Target, a DUF3783 domain-containing protein from Candidatus Colimorpha enterica (possibly just one domain of it): MEKPKILCYGMKEVPSGLAAVAKKLGAVCRAVPEEEYGMPVAASAAGLPAMKKPEGSISEPFLVFVSFPEGALDLCLAAMRKNGVLPGVLKSVLTQYNAVWTPVRLCAELCRERAMAVG

Starting design, an 88-residue minibinder: MTLRERVIAELKRMMDELLKIHPRIRRSGNKEVTRMSNELHLKMVAALYMVEMTKDDSDEAVEALMKQFGLKQIQKEFEFLRKFAAEQ

Here is the predicted structure of the unmutated complex.
Amino acid sequence: MEKPKILCYGMKEVPSGLAAVAKKLGAVCRAVPEEEYGMPVAASAAGLPAMKKPEGSISEPFLVFVSFPEGALDLCLAAMRKNGVLPGVLKSVLTQYNAVWTPVRLCAELCRERAMAVG
Amino acid sequence: MTLRERVIAELKRMMDELLKIHPRIRRSGNKEVTRMSNELHLKMVAALYMVEMTKDDSDEAVEALMKQFGLKQIQKEFEFLRKFAAEQ
């Protein structure tokens, strides 16, 4: 079983508050370099090298949670809220359905979902 | 069919079937096996990307990729999940 991971998109480095939360939960936290934005999120989660240049960009930073055991994600989110880590940041869980998407596609979908929730 | 094409077809076949059986695995209530199913699907997506994007599609290069992502282990885990789902 792989360790749970937090992938940070649209960030040059992992914020220290997030790194601290991840460490307490045994999760690996990684700032995904822009050269990987042309590959599926699952491929970045697997540590694969960039093999294709991205077409497009992301409009704002977001997090992807990978392989968290049941309950661990809730603990992570609660710890982030308690410590003021990245308030309001877009978040997604990596699922069998969105695993094939690039972060460009995933970011657009997260923004669309937020916009629809306001309307 | 080239070796590359056969590997792509095998990965796609397993991925399609895994998605179909996953709801039964989840309904079993077995959280560890459900997590295994999710993680295996992620491995398959990554493996498929690797094989589809390779510039060198020689049999030797594809065989090296198969060892790198562990196709045999993926197949073993897939068969375990198929049997588990059938028993639910």

The site on the target is mostly loops. It takes in M1, E2 and P4 at the N-terminus, the stretch from M39 to K52 (with A42, A43 and A46 in a helix), the strand residue V66 and the loop after it up to E70, and the loop from L94 to V100. The binder lays its second helix across this surface, while L19 and H22 from its first helix reach target Q96.

Nothing here is measured: the structures are predictions, and every effect on binding comes from how a structure prediction model rates the interface. Each step mutates the binder and is compared with the parent sequence, meaning the best design up to that point.

## Step 1: A46G

With A46G in the binder's second helix, the modelled interaction gets weaker. The binder's alanine only grazes target A42, A43, A46 and L48, yet with glycine the model cannot place the binder with confidence. Glycine removes a methyl group from a nonpolar patch and also makes a helix more flexible. Either could be the cost, so a lightly touching residue is not necessarily dispensable.

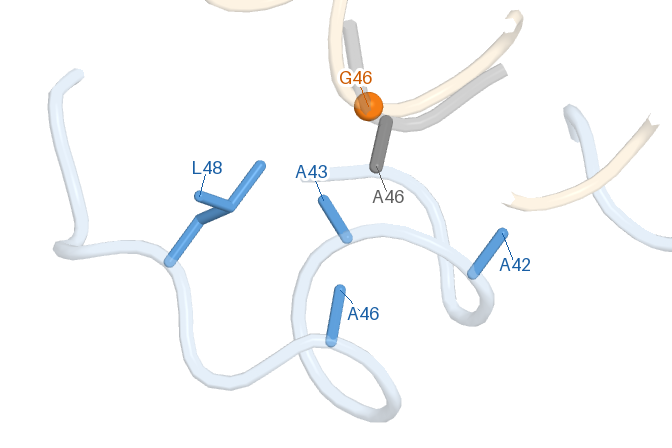
Binder mutation A46G beside target A42, A43, A46 and L48, with the old side chain in gray, the new one in orange and the target's residues in blue. Only one of the repeated predictions is pictured each time, with dashes for its possible hydrogen bonds; only those that persist from model to model count as bonds in the text.

## Step 2: H22S

H22S, in the first helix, leaves the modelled interaction about where it was. The histidine rests against target Q96, whereas the smaller serine hydrogen-bonds to it. A glutamine can accommodate either kind of neighbour, and the exchange appears to be an even one. The parent sequence keeps H22.

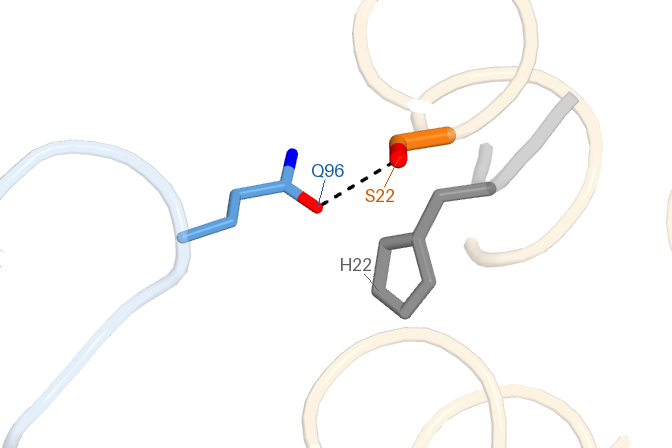
Binder mutation H22S, shown with target Q96.

## Step 3: A46M

A46M makes the modelled interaction much weaker. Alanine's light contact with target A42, A43, A46 and L48 gives way to a complex with no reliable arrangement. Methionine matches the nonpolar character of the patch, so the likely problem is its length, in a place where the two helices come close. Together with the glycine result, this suggests room for a methyl group and little more.

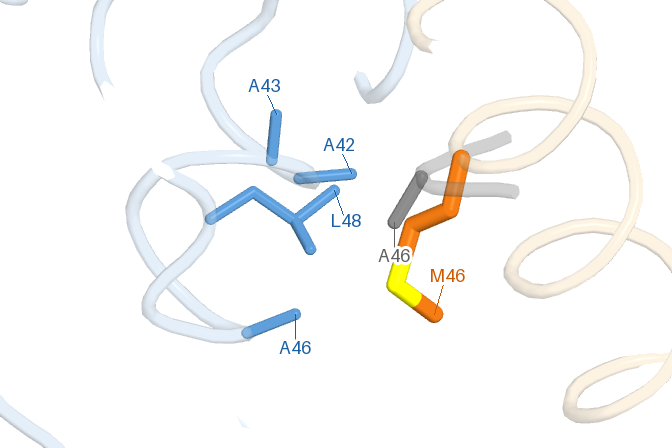
Binder mutation A46M, shown with target A42, A43, A46 and L48.

## Step 4: Y49S

The modelled interaction weakens sharply with Y49S. This tyrosine, one turn further along the second helix, lies against target M39, P40, A43 and M51, and the serine variant has no dependable docking position. Methionine and proline make good partners for an aromatic face. Serine retains a hydroxyl but has neither the reach nor the surface to cover them, which probably explains the loss.

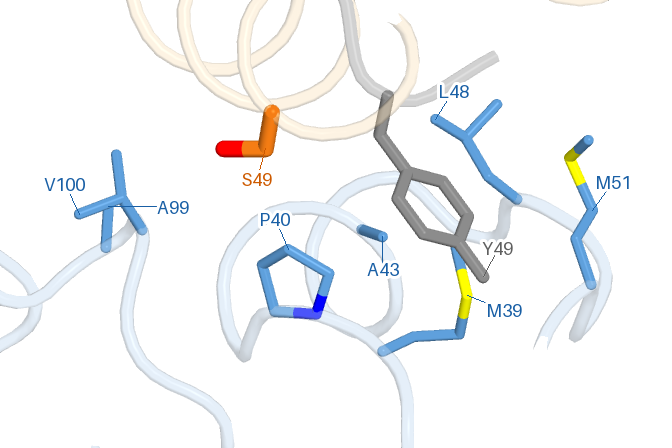
Binder mutation Y49S amid target M39, P40, A43, L48, M51, A99 and V100.

## Step 5: E39N

After E39N, the modelled interaction is essentially unchanged. The glutamate, in the second helix, leans on target M1. Asparagine instead forms a hydrogen bond to target S67, and binder K43 picks up a salt bridge with target E2. A shorter polar side chain evidently fits here, but the new polar contacts bring no net benefit, and the mutation is not carried forward.

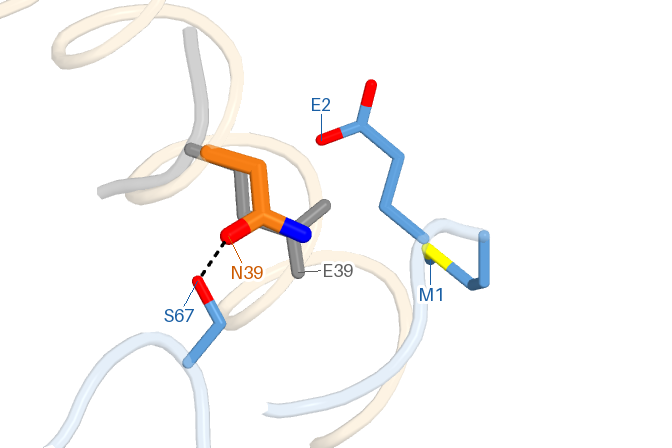
Binder mutation E39N near target M1, E2 and S67.

## Step 6: S37E

S37E gives a weaker modelled interaction. The serine, also in the second helix, hydrogen-bonds to target Q96 through its own backbone, and with glutamate the binder's placement becomes uncertain. Glutamate has the same backbone atoms, so that contact alone doesn't explain the result. One possibility is that a longer, charged side chain gets in the way of the close approach to Q96.

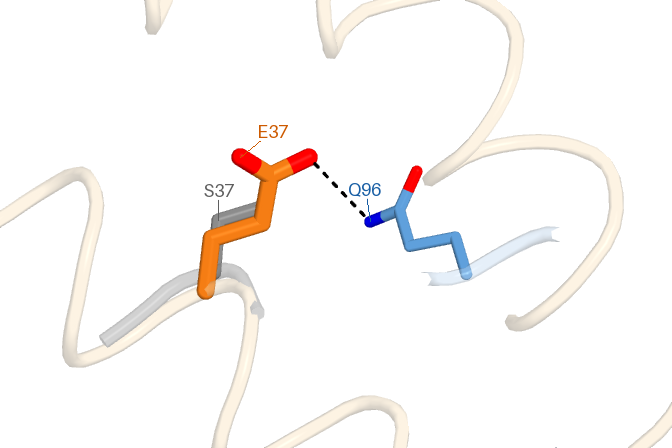
Binder mutation S37E, shown with target Q96.

## Step 7: H41Y

With H41Y, the modelled interaction gets much stronger. Histidine at this second-helix position touches only target Q96, while tyrosine keeps that contact and extends to target A99. Other binder residues gain contacts as well: H22 hydrogen-bonds to Q96, N38 hydrogen-bonds to the Q96 backbone, and K43 comes up against target E2.

A plausible reading is that the larger ring covers more of the loop around Q96 and seats the binder so that nearby polar groups line up. The H41Y design becomes the parent sequence.

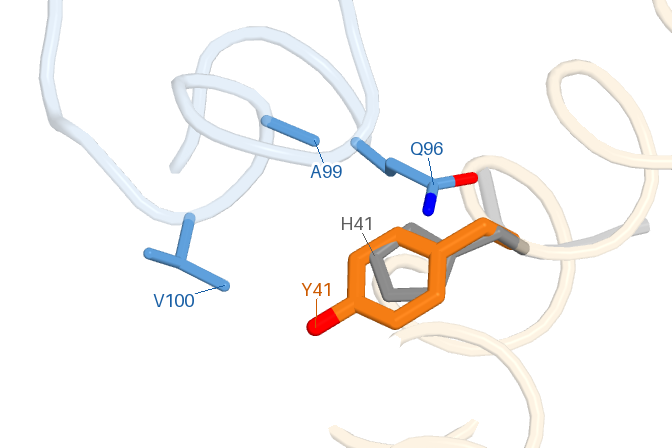
Binder mutation H41Y beside target Q96, A99 and V100.

## Step 8: L42I

L42I, next door to the new tyrosine, weakens the modelled interaction. Leucine sits against target L94, and isoleucine holds on to L94 while adding target A42. However, binder E39 loses target M1, binder Y41 loses target A99, and binder V45 loses target P40. Isoleucine branches closer to the backbone, which may nudge the helix enough to disturb the neighbours as they are arranged in this parent sequence. A contact gained at the mutated residue can be outweighed by losses around it.

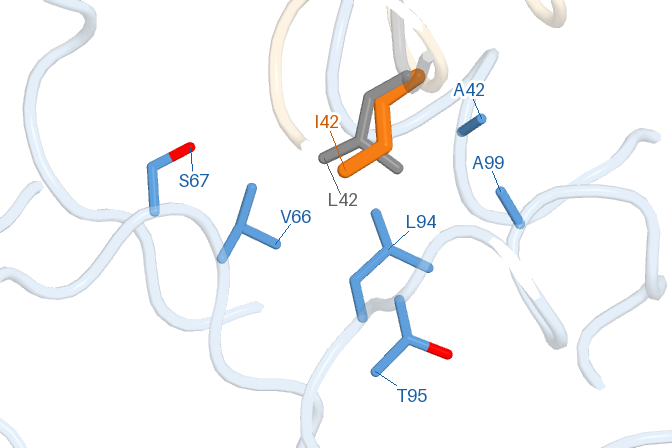
Binder mutation L42I amid target A42, V66, S67, L94, T95 and A99.

## Step 9: Y49K

Y49K leaves the modelled interaction far weaker. In the current parent sequence, the tyrosine covers target M39, P40, A43 and M51 and also hydrogen-bonds to the M51 backbone. With lysine, the model finds no convincing way to dock the binder. Lysine has the length that serine lacks, but it offers no flat face and brings a charge to a largely nonpolar patch, so reach alone seems insufficient.

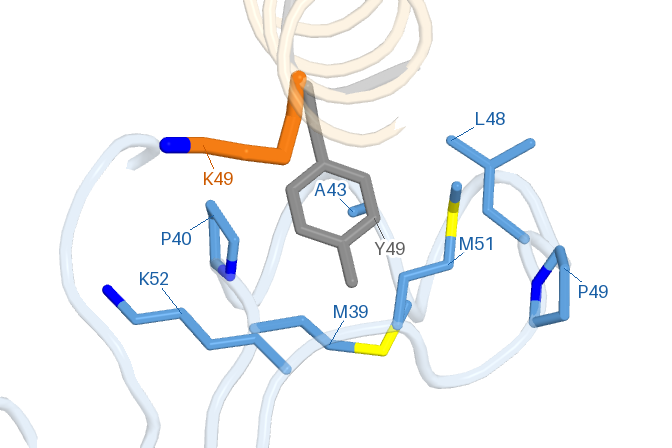
Binder mutation Y49K, with the variant laid onto the earlier design's pose, among target M39, P40, A43, L48, P49, M51 and K52.

## Step 10: K31Q

K31Q makes little difference to the modelled interaction. Both lysine and glutamine lie against target E70, although the variant loses contacts between binder E32 and target M1 and between binder K43 and target E2. The starting design has a salt bridge from K31 to E70, but in this parent sequence the two simply touch. That may be why the positive charge is dispensable at this end of the second helix. K31 stays.

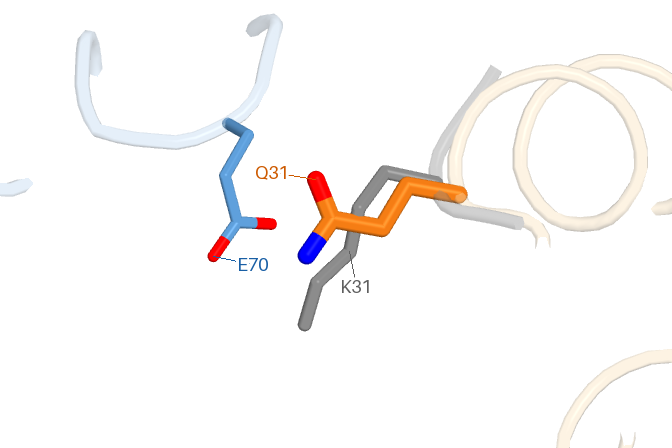
Binder mutation K31Q, shown with target E70.

## Step 11: Y49Q

Y49Q also produces a much weaker modelled interaction. The tyrosine's contacts with target M39, P40, A43 and M51, including the backbone hydrogen bond, give way to an uncertain placement. Glutamine is neutral and can hydrogen-bond, so lysine's charge cannot be the whole story at this position. Serine, lysine and glutamine all lack the broad aromatic ring, and its absence is the simplest explanation for all three.

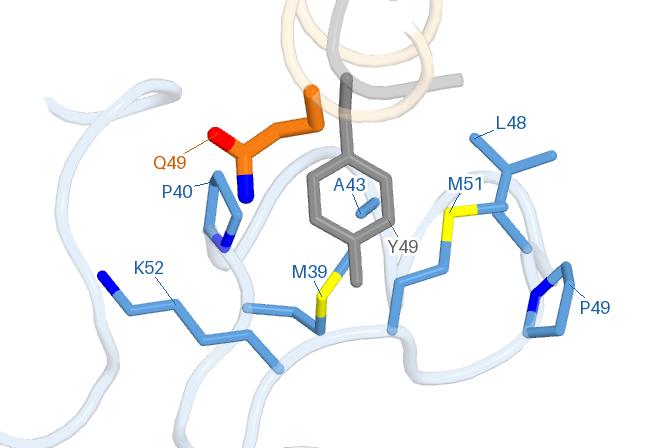
Binder mutation Y49Q among target M39, P40, A43, L48, P49, M51 and K52.

## Step 12: E39V

With E39V, the modelled interaction loses strength. In this parent sequence, the glutamate touches target M1, E2 and S67 and hydrogen-bonds to the E2 backbone. Valine only brushes E2 and S67, and binder E32 also slips away from target M1. Valine's side chain cannot hydrogen-bond, whereas the tolerated asparagine can, which points to a need for a polar group here.

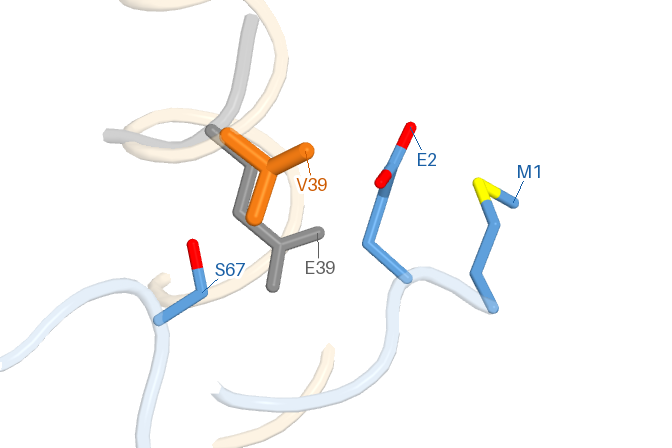
Binder mutation E39V near target M1, E2 and S67.

## Step 13: V45F

A large drop in the modelled interaction follows V45F. The valine, in the middle of the second helix, nestles among target P40, A42, A99 and V100. With phenylalanine, no trustworthy complex emerges. The pocket is nonpolar but probably already filled, so a ring would force the partners apart. Extra aromatic bulk helps at position 41, yet just one turn away there seems to be no space for it.

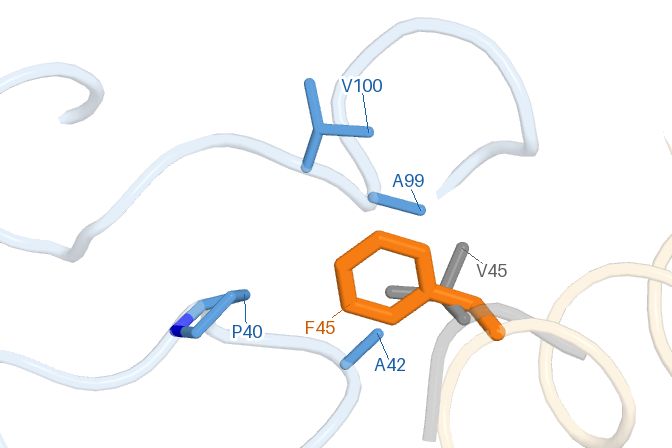
Binder mutation V45F amid target P40, A42, A99 and V100.

## Step 14: E39A

The modelled interaction gets weaker with E39A. Glutamate's contacts with target M1, E2 and S67 disappear, along with its hydrogen bond to the E2 backbone, and alanine makes no lasting contact in their place. Since alanine suits a helix and is too small to crowd anything, this supports the idea that both it and valine suffer from lacking a polar group.

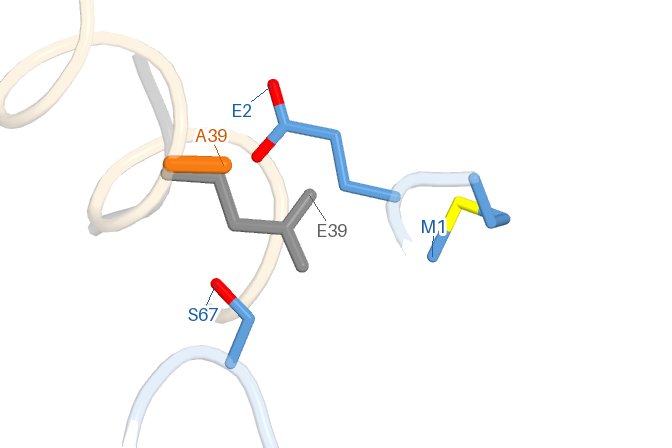
Binder mutation E39A near target M1, E2 and S67.

## Step 15: L18I

L18I has no appreciable effect on the modelled interaction. This first-helix position is on the fringe of the interface, where leucine and isoleucine alike only skim target Q96. The target apparently has little chance to tell the two shapes apart, and the parent sequence keeps its leucine.

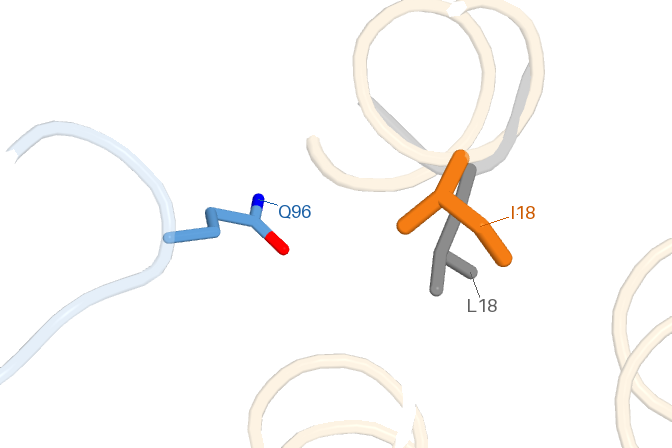
Binder mutation L18I, shown with target Q96.

## Step 16: E39D

E39D strengthens the modelled interaction. Glutamate touches target M1, E2 and S67 and hydrogen-bonds to the E2 backbone, while aspartate stays against E2 and hydrogen-bonds to S67 instead. Binder R35 also gains a hydrogen bond to S67, although binder E32 loses its contact with target M1.

The shorter side chain seems to put the carboxylate at a good distance from S67, and it may help position R35 as well. Asparagine also reaches S67 without a net gain, so the charge may matter, but that variant lacks H41Y and the comparison is imperfect. The parent sequence now carries both H41Y and E39D.

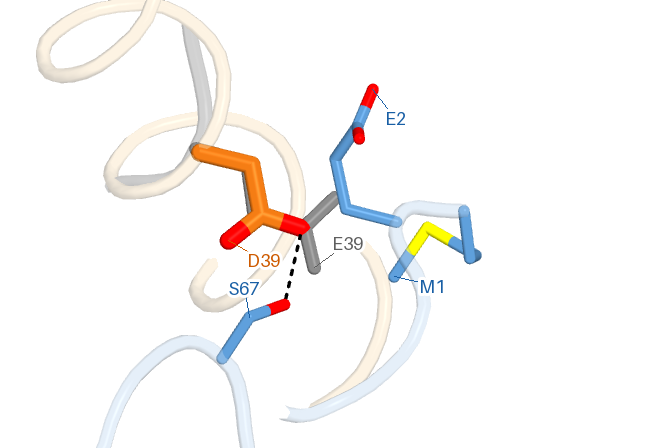
Binder mutation E39D near target M1, E2 and S67.

## Step 17: L42I

On this parent sequence, L42I leaves the modelled interaction roughly level. As before, leucine contacts target L94, and isoleucine contacts both L94 and target A42. This time the neighbours lose nothing. The two backgrounds differ only at position 39, so aspartate there may make the interface more tolerant of the branched side chain. Isoleucine still offers no advantage, and L42 stays.

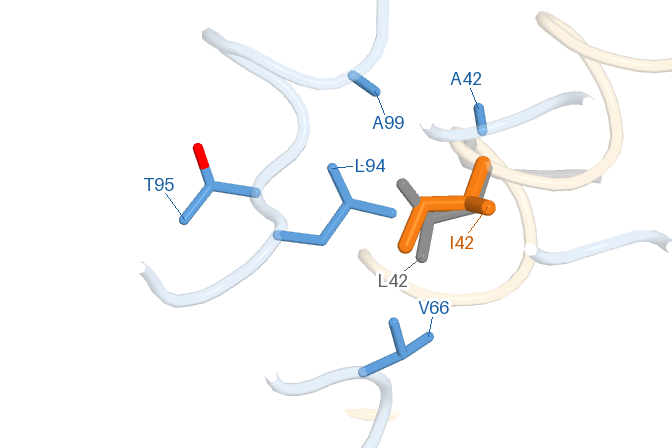
Binder mutation L42I amid target A42, V66, L94, T95 and A99.

## What the predictions favor

The best design is the starting sequence with H41Y and E39D. Its modelled interaction is much stronger than that of the start, and its interface is predicted with confidence.

Final design: MTLRERVIAELKRMMDELLKIHPRIRRSGNKEVTRMSNDLYLKMVAALYMVEMTKDDSDEAVEALMKQFGLKQIQKEFEFLRKFAAEQ

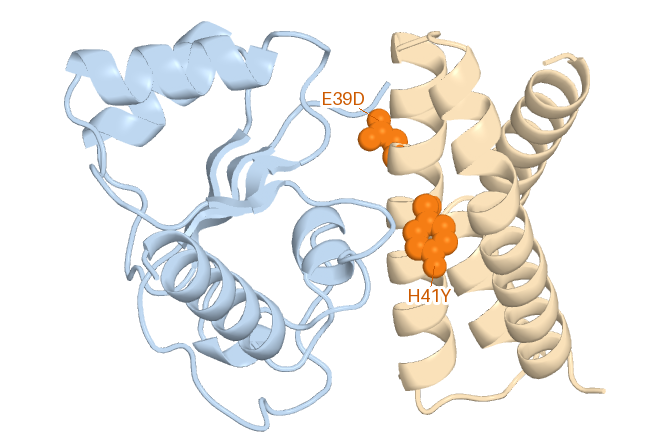
The whole final complex, with the target in pale blue, the binder in pale orange and the side chains that differ from the start as orange spheres.

The predictions favor a binder whose second helix presents closely fitted nonpolar side chains. Position 49 calls for tyrosine, spread over target M39, P40, A43 and M51 and hydrogen-bonded to the M51 backbone. Position 41 does much better with tyrosine than histidine against target Q96 and A99. Between them, compact residues are favored: valine at 45 among target P40, A42, A99 and V100, and alanine at 46 facing the target's helix. Leucine at 42 suits target L94, with isoleucine at best its equal. Binder M50 and M53 touch target L48 and M51 respectively, but are untested.

Polar contacts flank this core. Position 39 favors a hydrogen-bonding side chain, with aspartate to target S67 the best of those tried, alongside binder R35 reaching S67 and the E2 backbone. Target Q96 is held by binder H22, N38 and the backbone of S37. Positions 18, 22 and 31 each tolerate the one substitution tried.

The changes to avoid, according to the predictions, are bulk at 45 or 46, glycine at 46, glutamate at 37, small nonpolar residues at 39, and trading the ring at 49 for a non-aromatic polar side chain.